The target is a helix-turn-helix domain-containing protein from Longimicrobium sp.

Target sequence: MMDGDMTWDEYMARRLQEPGYAAAHAVGRPFSNLTLNVWSLRETKGVTQEQLAEAAKTTRRRIASIERDEVNPTLLTISRIAFALGVTASDLLAEPDKAVIASARAVVEARIATWSVRRRGARGLLDEAEKQSKAPAARRRRAAA

Starting binder, a 92-residue minibinder: MRSSRKLTKEEVRVLAKIEDEFASAPPEERTPENALALSAALANLSEEDLRELMRSIGIDPSKFSREELEILRKLRKEPGPEAFLEAFNPPQ

Modelled complex:
Amino acid sequence: MMDGDMTWDEYMARRLQEPGYAAAHAVGRPFSNLTLNVWSLRETKGVTQEQLAEAAKTTRRRIASIERDEVNPTLLTISRIAFALGVTASDLLAEPDKAVIASARAVVEARIATWSVRRRGARGLLDEAEKQSKAPAARRRRAAA
Amino acid sequence: MRSSRKLTKEEVRVLAKIEDEFASAPPEERTPENALALSAALANLSEEDLRELMRSIGIDPSKFSREELEILRKLRKEPGPEAFLEAFNPPQ
């Protein structure tokens, strides 16, 4: 991308012309939709992966894999998840509803804002002997990048 | 409503850069939740916290200058946030 002078829509259209992207989009889009819809509906309803798994008669690991686009779940599994979430299987495969995505975004935004405030506040107020420099190590840390 | 204004050469470069870095993260980090978290961080966090969030989701923040991050913040706040999220919506 050497040249600017394009709108957002033109930028996206150009990316869609990259080798293999159009085919991957057509075949892969229902799986990406499933991932987004399951994750966003679950988060919006305040349901954990474990709770959804119980309601859908599957495992938490299976729910986690679906939310990472790492599996090809059966129609039965999709249908059970849809029922547990109060939607249809067709809803889970469709392009995500803007309202659902907006709700999931709001949940994540609140979580990020709260996390940031607590970190700064906890550091400044707790100071109980300051222990360690940064408690991000106390959470499940991802492999260092 | 999406913005129809023209993106500058630098905006295009930085947008493609962050998209490529997110796509290069480990597969378990390339999730819708992390895409939304990055978008939220651009809108709501200080630069320091934004860089820490980037690190936590597998994006090396040292590859981005302060100026590049400000470009991303500006793009995030413009009308048409769906377009920004579409840039992070990976195909299979």

The site is mostly helical. The starting binder meets the target near its N-terminus (M6, W8, Y11 and R15), around L36, and along a stretch from A104 to R120 that mixes hydrophobic and charged side chains. All structures and binding changes described here are computational predictions, not observations. Each step makes one or more replacements in the incumbent, the best binder so far.

## Step 1: L45->G + A83->S

Binder loop residue L45 rests against target I112 and W115, and A83, in helix 5, against target W8. With both replaced, predicted binding is much weaker, and the starting design stays. No reliable complex emerges. Glycine probably removes hydrophobic cover and loosens the loop, though a polar serine beside W8 may also cost something.

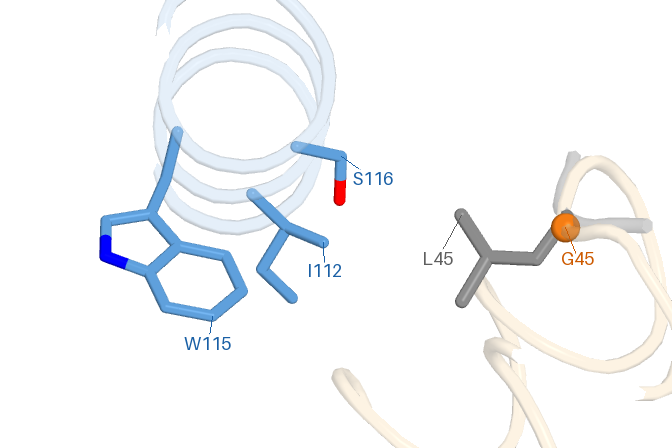
L45->G beside target I112, W115 and S116, with the old side chain gray, the new one orange and target residues blue. Only one of the repeated predictions is pictured each time, with dashes for its possible hydrogen bonds; only those that persist from model to model count as bonds in the text.

## Step 2: L7->F + L36->Q

The binder's L7, in a loop, forms backbone hydrogen bonds with target D5 and M6, while its L36, in helix 2, lies against target W39, A104, R105 and V108. Predicted affinity is far lower, and the pair is dropped. The binder cannot be placed with confidence. Either added bulk at 7 or polarity at 36 could be responsible.

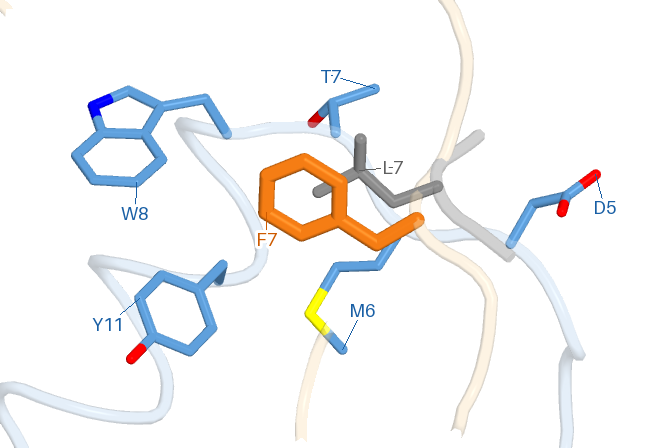
L7->F with target D5, M6, T7, W8 and Y11.

## Step 3: R5->T

Binder loop residue R5 only grazes target M6 and T7. Predicted binding is essentially unchanged, so arginine stays. Threonine brushes the same residues and W8. Elsewhere, binder L7 reaches target Y11, and one salt bridge forms as another breaks. Position 5 seems to contribute little.

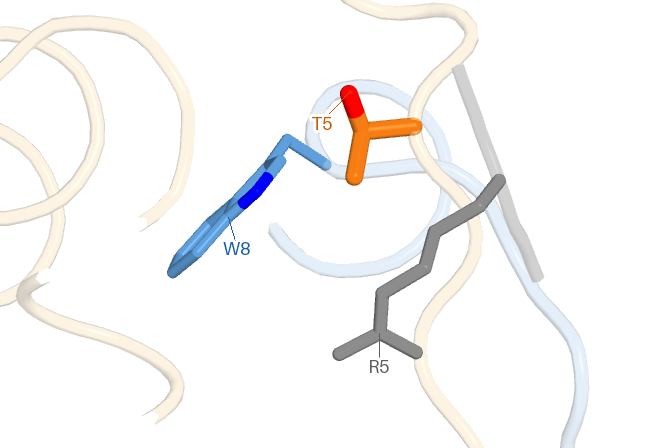
R5->T near target W8, with the old binder laid onto the new pose.

## Step 4: L7->E + L45->I

Both binder leucines sit in loops, L7 pairing with the backbone of target D5 and M6, and L45 covering target I112 and W115. The variant has much lower predicted affinity and is set aside. It has no dependable bound arrangement. A charge near the target's aromatic rings may be costly, as may altered branching at 45.

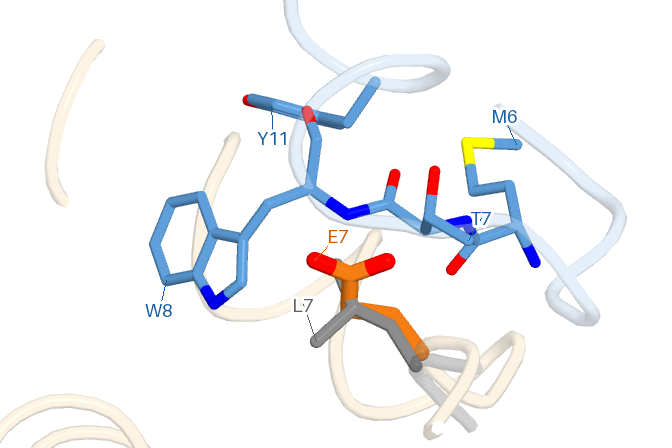
L7->E near target M6, T7, W8 and Y11, with the variant laid onto the earlier pose.

## Step 5: K63->E

K63 lies in a binder loop with no lasting target contact. Predicted binding is stronger, and this variant becomes the incumbent. Glutamate also stays clear of the target, although binder N89 gains a hydrogen bond to target S32. The charge reversal may act indirectly; local contacts do not explain it.

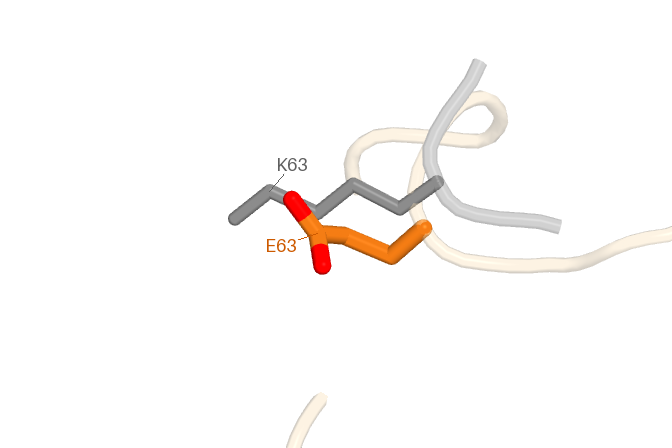
K63->E, with no target residue close enough to draw.

## Step 6: E19->Q + Q92->M

In helix 1, binder E19 hydrogen-bonds to target Y11 and Y21 and forms a salt bridge with R15. The binder's terminal Q92 touches target G28 and hydrogen-bonds to D69. Together the replacements give higher predicted affinity, and both are kept.

Q19 hydrogen-bonds to target Y11 and R15 and leans on Y11, while M92 finds no steady partner at this stage. Binder L75 and P79 now reach target W8. A neutral amide may suit the aromatic surroundings of position 19, but neither replacement is tested alone.

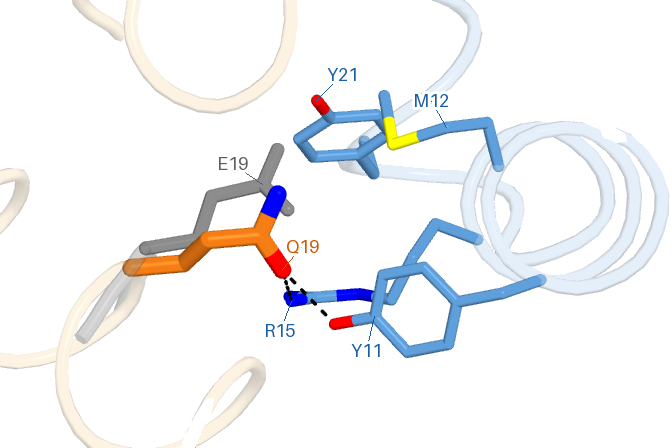
E19->Q among target Y11, M12, R15 and Y21.

## Step 7: F84->Y + P91->D

Binder F84, in helix 5, skims target W8, and P91, in the binder's tail, has no stable contact. Predicted binding is weaker, so the incumbent stands. Y84 settles against target W8 and D91 against target R29, but binder L75 and P79 lose W8. The new contacts may be worth less than those lost.

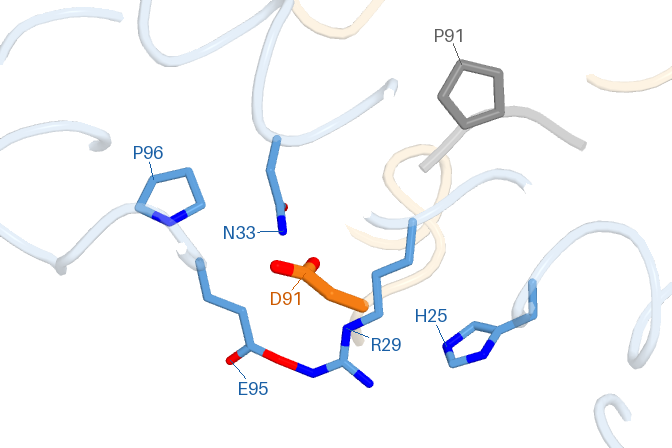
P91->D near target H25, R29 and N33, with the old binder laid onto the new pose.

## Step 8: E52->F + P90->K

Binder E52, in helix 3, pairs with target R119, and P90, in the tail, rests on target H25. Predicted affinity is far lower, and neither replacement is kept. No convincing complex is found. Losing the salt bridge could matter, as could exchanging a rigid proline for a positive charge near target R29.

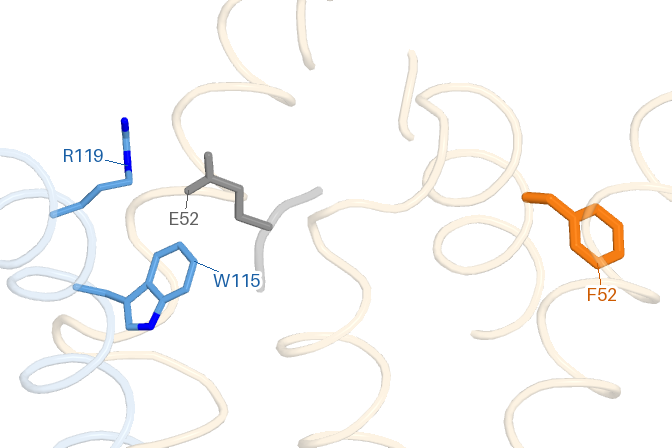
E52->F beside target W115 and R119, with the variant laid onto the earlier pose.

## Step 9: E28->S + L85->Y

Binder loop residue E28 lightly touches target E70, while L85, in helix 5, has no regular partner. The pair makes predicted binding stronger and is carried forward. S28 grazes target R68 and E70, and Y85 reaches target I101, although binder E52 loses its salt bridge. Less repulsion between acids and added aromatic packing are both plausible causes.

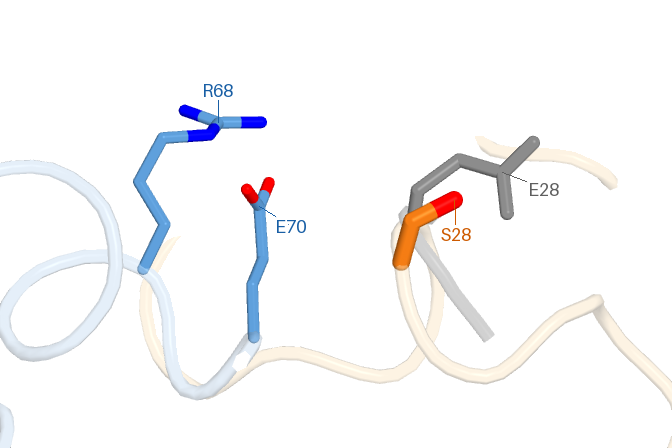
E28->S near target R68 and E70.

## Step 10: P79->Y

P79, in binder helix 4, sits against target W8. Predicted affinity is higher with tyrosine, which joins the incumbent. Y79 keeps that contact, and binder R2 and F84 also close on W8 as L75 leaves it. Fuller aromatic enclosure of the tryptophan may outweigh the losses, which include the salt bridge from binder R76 to target E109.

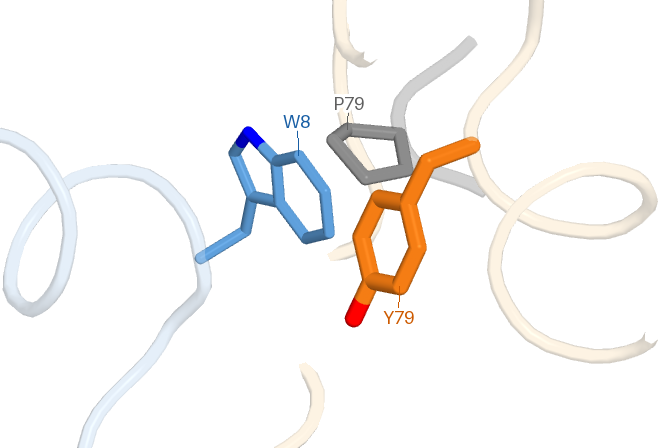
P79->Y beside target W8.

## Step 11: F88->V

Binder F88, in helix 5, makes only glancing contact with target H25. Valine gives weaker predicted binding and is discarded. It brushes target Y21 and H25, while binder Q19 loses target M12 and binder F84 loses target W8. The large ring may therefore help position its neighbours.

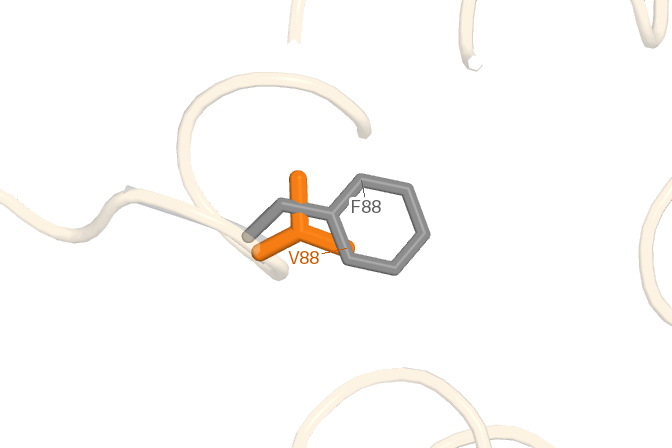
F88->V, with no target residue near enough to show.

## Step 12: D49->W

From helix 3, binder D49 lies against target W115 and forms a salt bridge with R119. Predicted binding becomes much weaker, so aspartate remains. Tryptophan holds no steady contact, the binder shifts, and its A40 leaves target E109 and I112. The bulky ring probably fits poorly where a small acid complements the arginine.

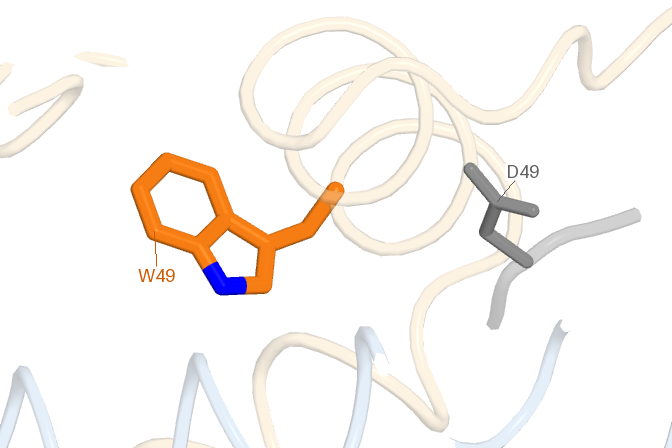
D49->W, with the old binder laid onto the new pose and no target residue close enough to draw.

## Step 13: V12->A

V12, in binder helix 1, touches target M2 and Y11. Predicted affinity stays about level, and the incumbent is retained. Alanine reaches both residues too, which suggests that valine's extra methyl groups are dispensable.

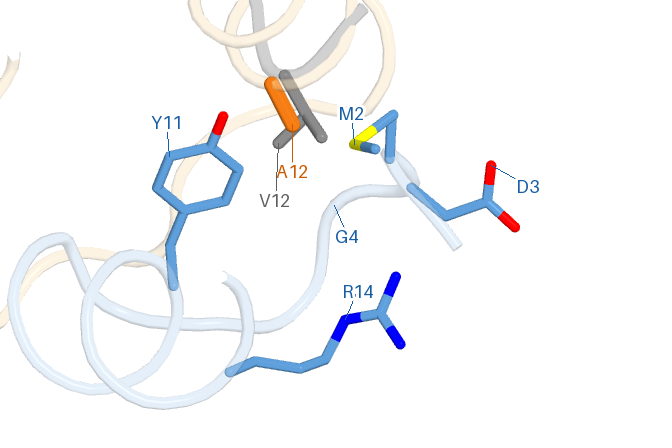
V12->A among target M2, D3, G4, Y11 and R14.

## Step 14: P91->E

In the binder's tail, P91 now just reaches target L16 and R29. The replacement leaves predicted affinity much lower and is rejected. Glutamate only grazes R29, while binder N89 loses its hydrogen bond to that arginine and binder M92 leaves target H25. Proline may hold the tail in shape, which would also fit the result with aspartate in step 7.

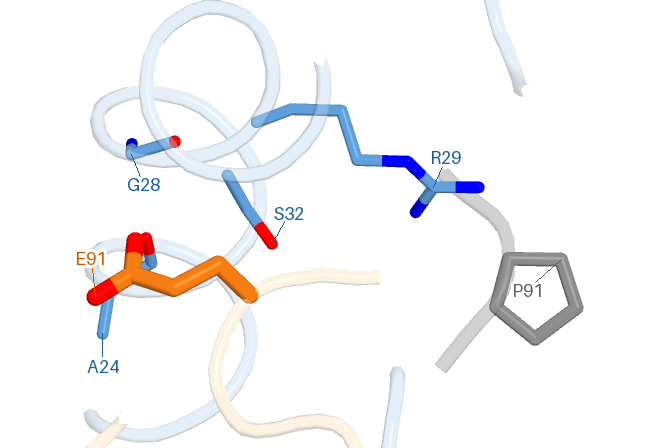
P91->E near target A24, G28, R29 and S32, with the old binder laid onto the new pose.

## Step 15: L7->I

Binder loop residue L7 bonds to the backbone of target D5 and M6 and nestles against T7, W8 and Y11. With its isomer, predicted binding is far weaker, and leucine stays. Isoleucine keeps the bond to M6 and touches M6 and Y11, but loses D5, T7 and W8. Branching next to the backbone probably spoils the fit, consistent with a need for leucine's shape in steps 2 and 4.

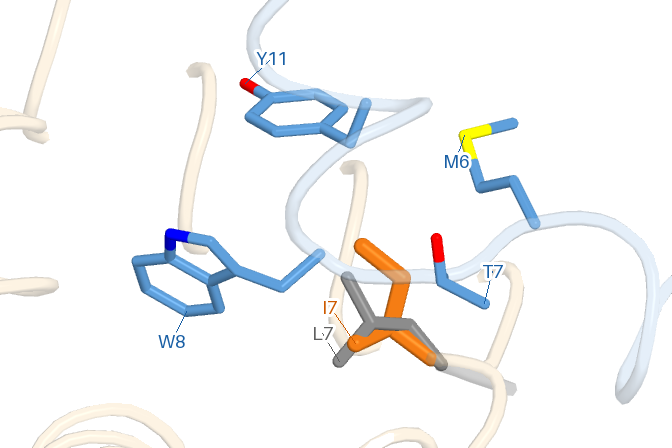
L7->I with target M6, T7, W8 and Y11.

## Step 16: S28->Q + R76->F

Binder S28, in a loop, skims target D69, and R76, in helix 4, is in marginal contact with target E109. Predicted affinity is lower, leaving the incumbent in place. Q28 still only skims D69, and F76 has no steady partner. Binder D49 loses target W115, and binder E82 loses its salt bridge to target R105, so the cost may be indirect.

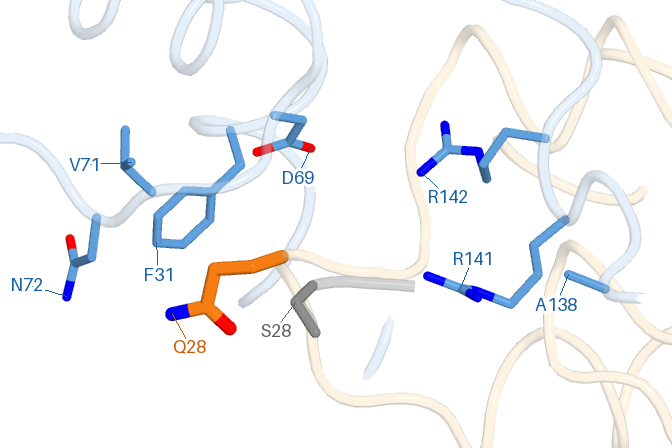
S28->Q with nearby target residues including F31, D69, V71 and N72.

## What the predictions favor

The best design is the incumbent from step 10, carrying E19->Q + E28->S + K63->E + P79->Y + L85->Y + Q92->M. Its predicted binding is much stronger than that of the starting design, and its interface is modelled with confidence.

Final sequence: MRSSRKLTKEEVRVLAKIQDEFASAPPSERTPENALALSAALANLSEEDLRELMRSIGIDPSEFSREELEILRKLRKEYGPEAFYEAFNPPM

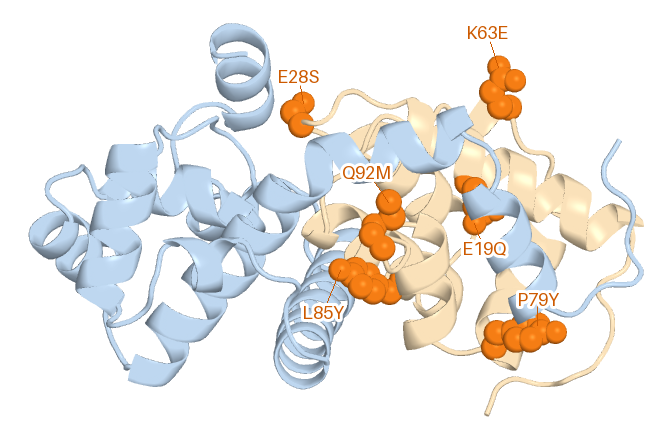
The whole final complex, with the target pale blue, the binder pale orange and side chains that differ from the start as orange spheres.

The predictions favor a binder that surrounds target W8 and Y11 with well-fitted hydrophobic groups: leucine at 7, with its backbone paired to the target's, and tyrosine at 79, alongside L15, A83 and F84. Glutamine at binder position 19 supplies hydrogen bonds to target Y11 and R15. Along the target's I101 to R119 stretch, binder L36, A40, L45 and Y85 provide packing, while D49 and E52 answer target R119 with negative charge. The evidence for positions 19, 36, 45, 52 and 85 comes only from paired replacements.

The predictions also favor keeping binder F88 and P91, which touch little but appear to support other contacts. Threonine at 5 and alanine at 12 are tolerated. The clearest things to avoid are isoleucine at 7, a bulky aromatic in place of the acid at 49, a smaller branched side chain at 88 and an acid in place of proline at 91.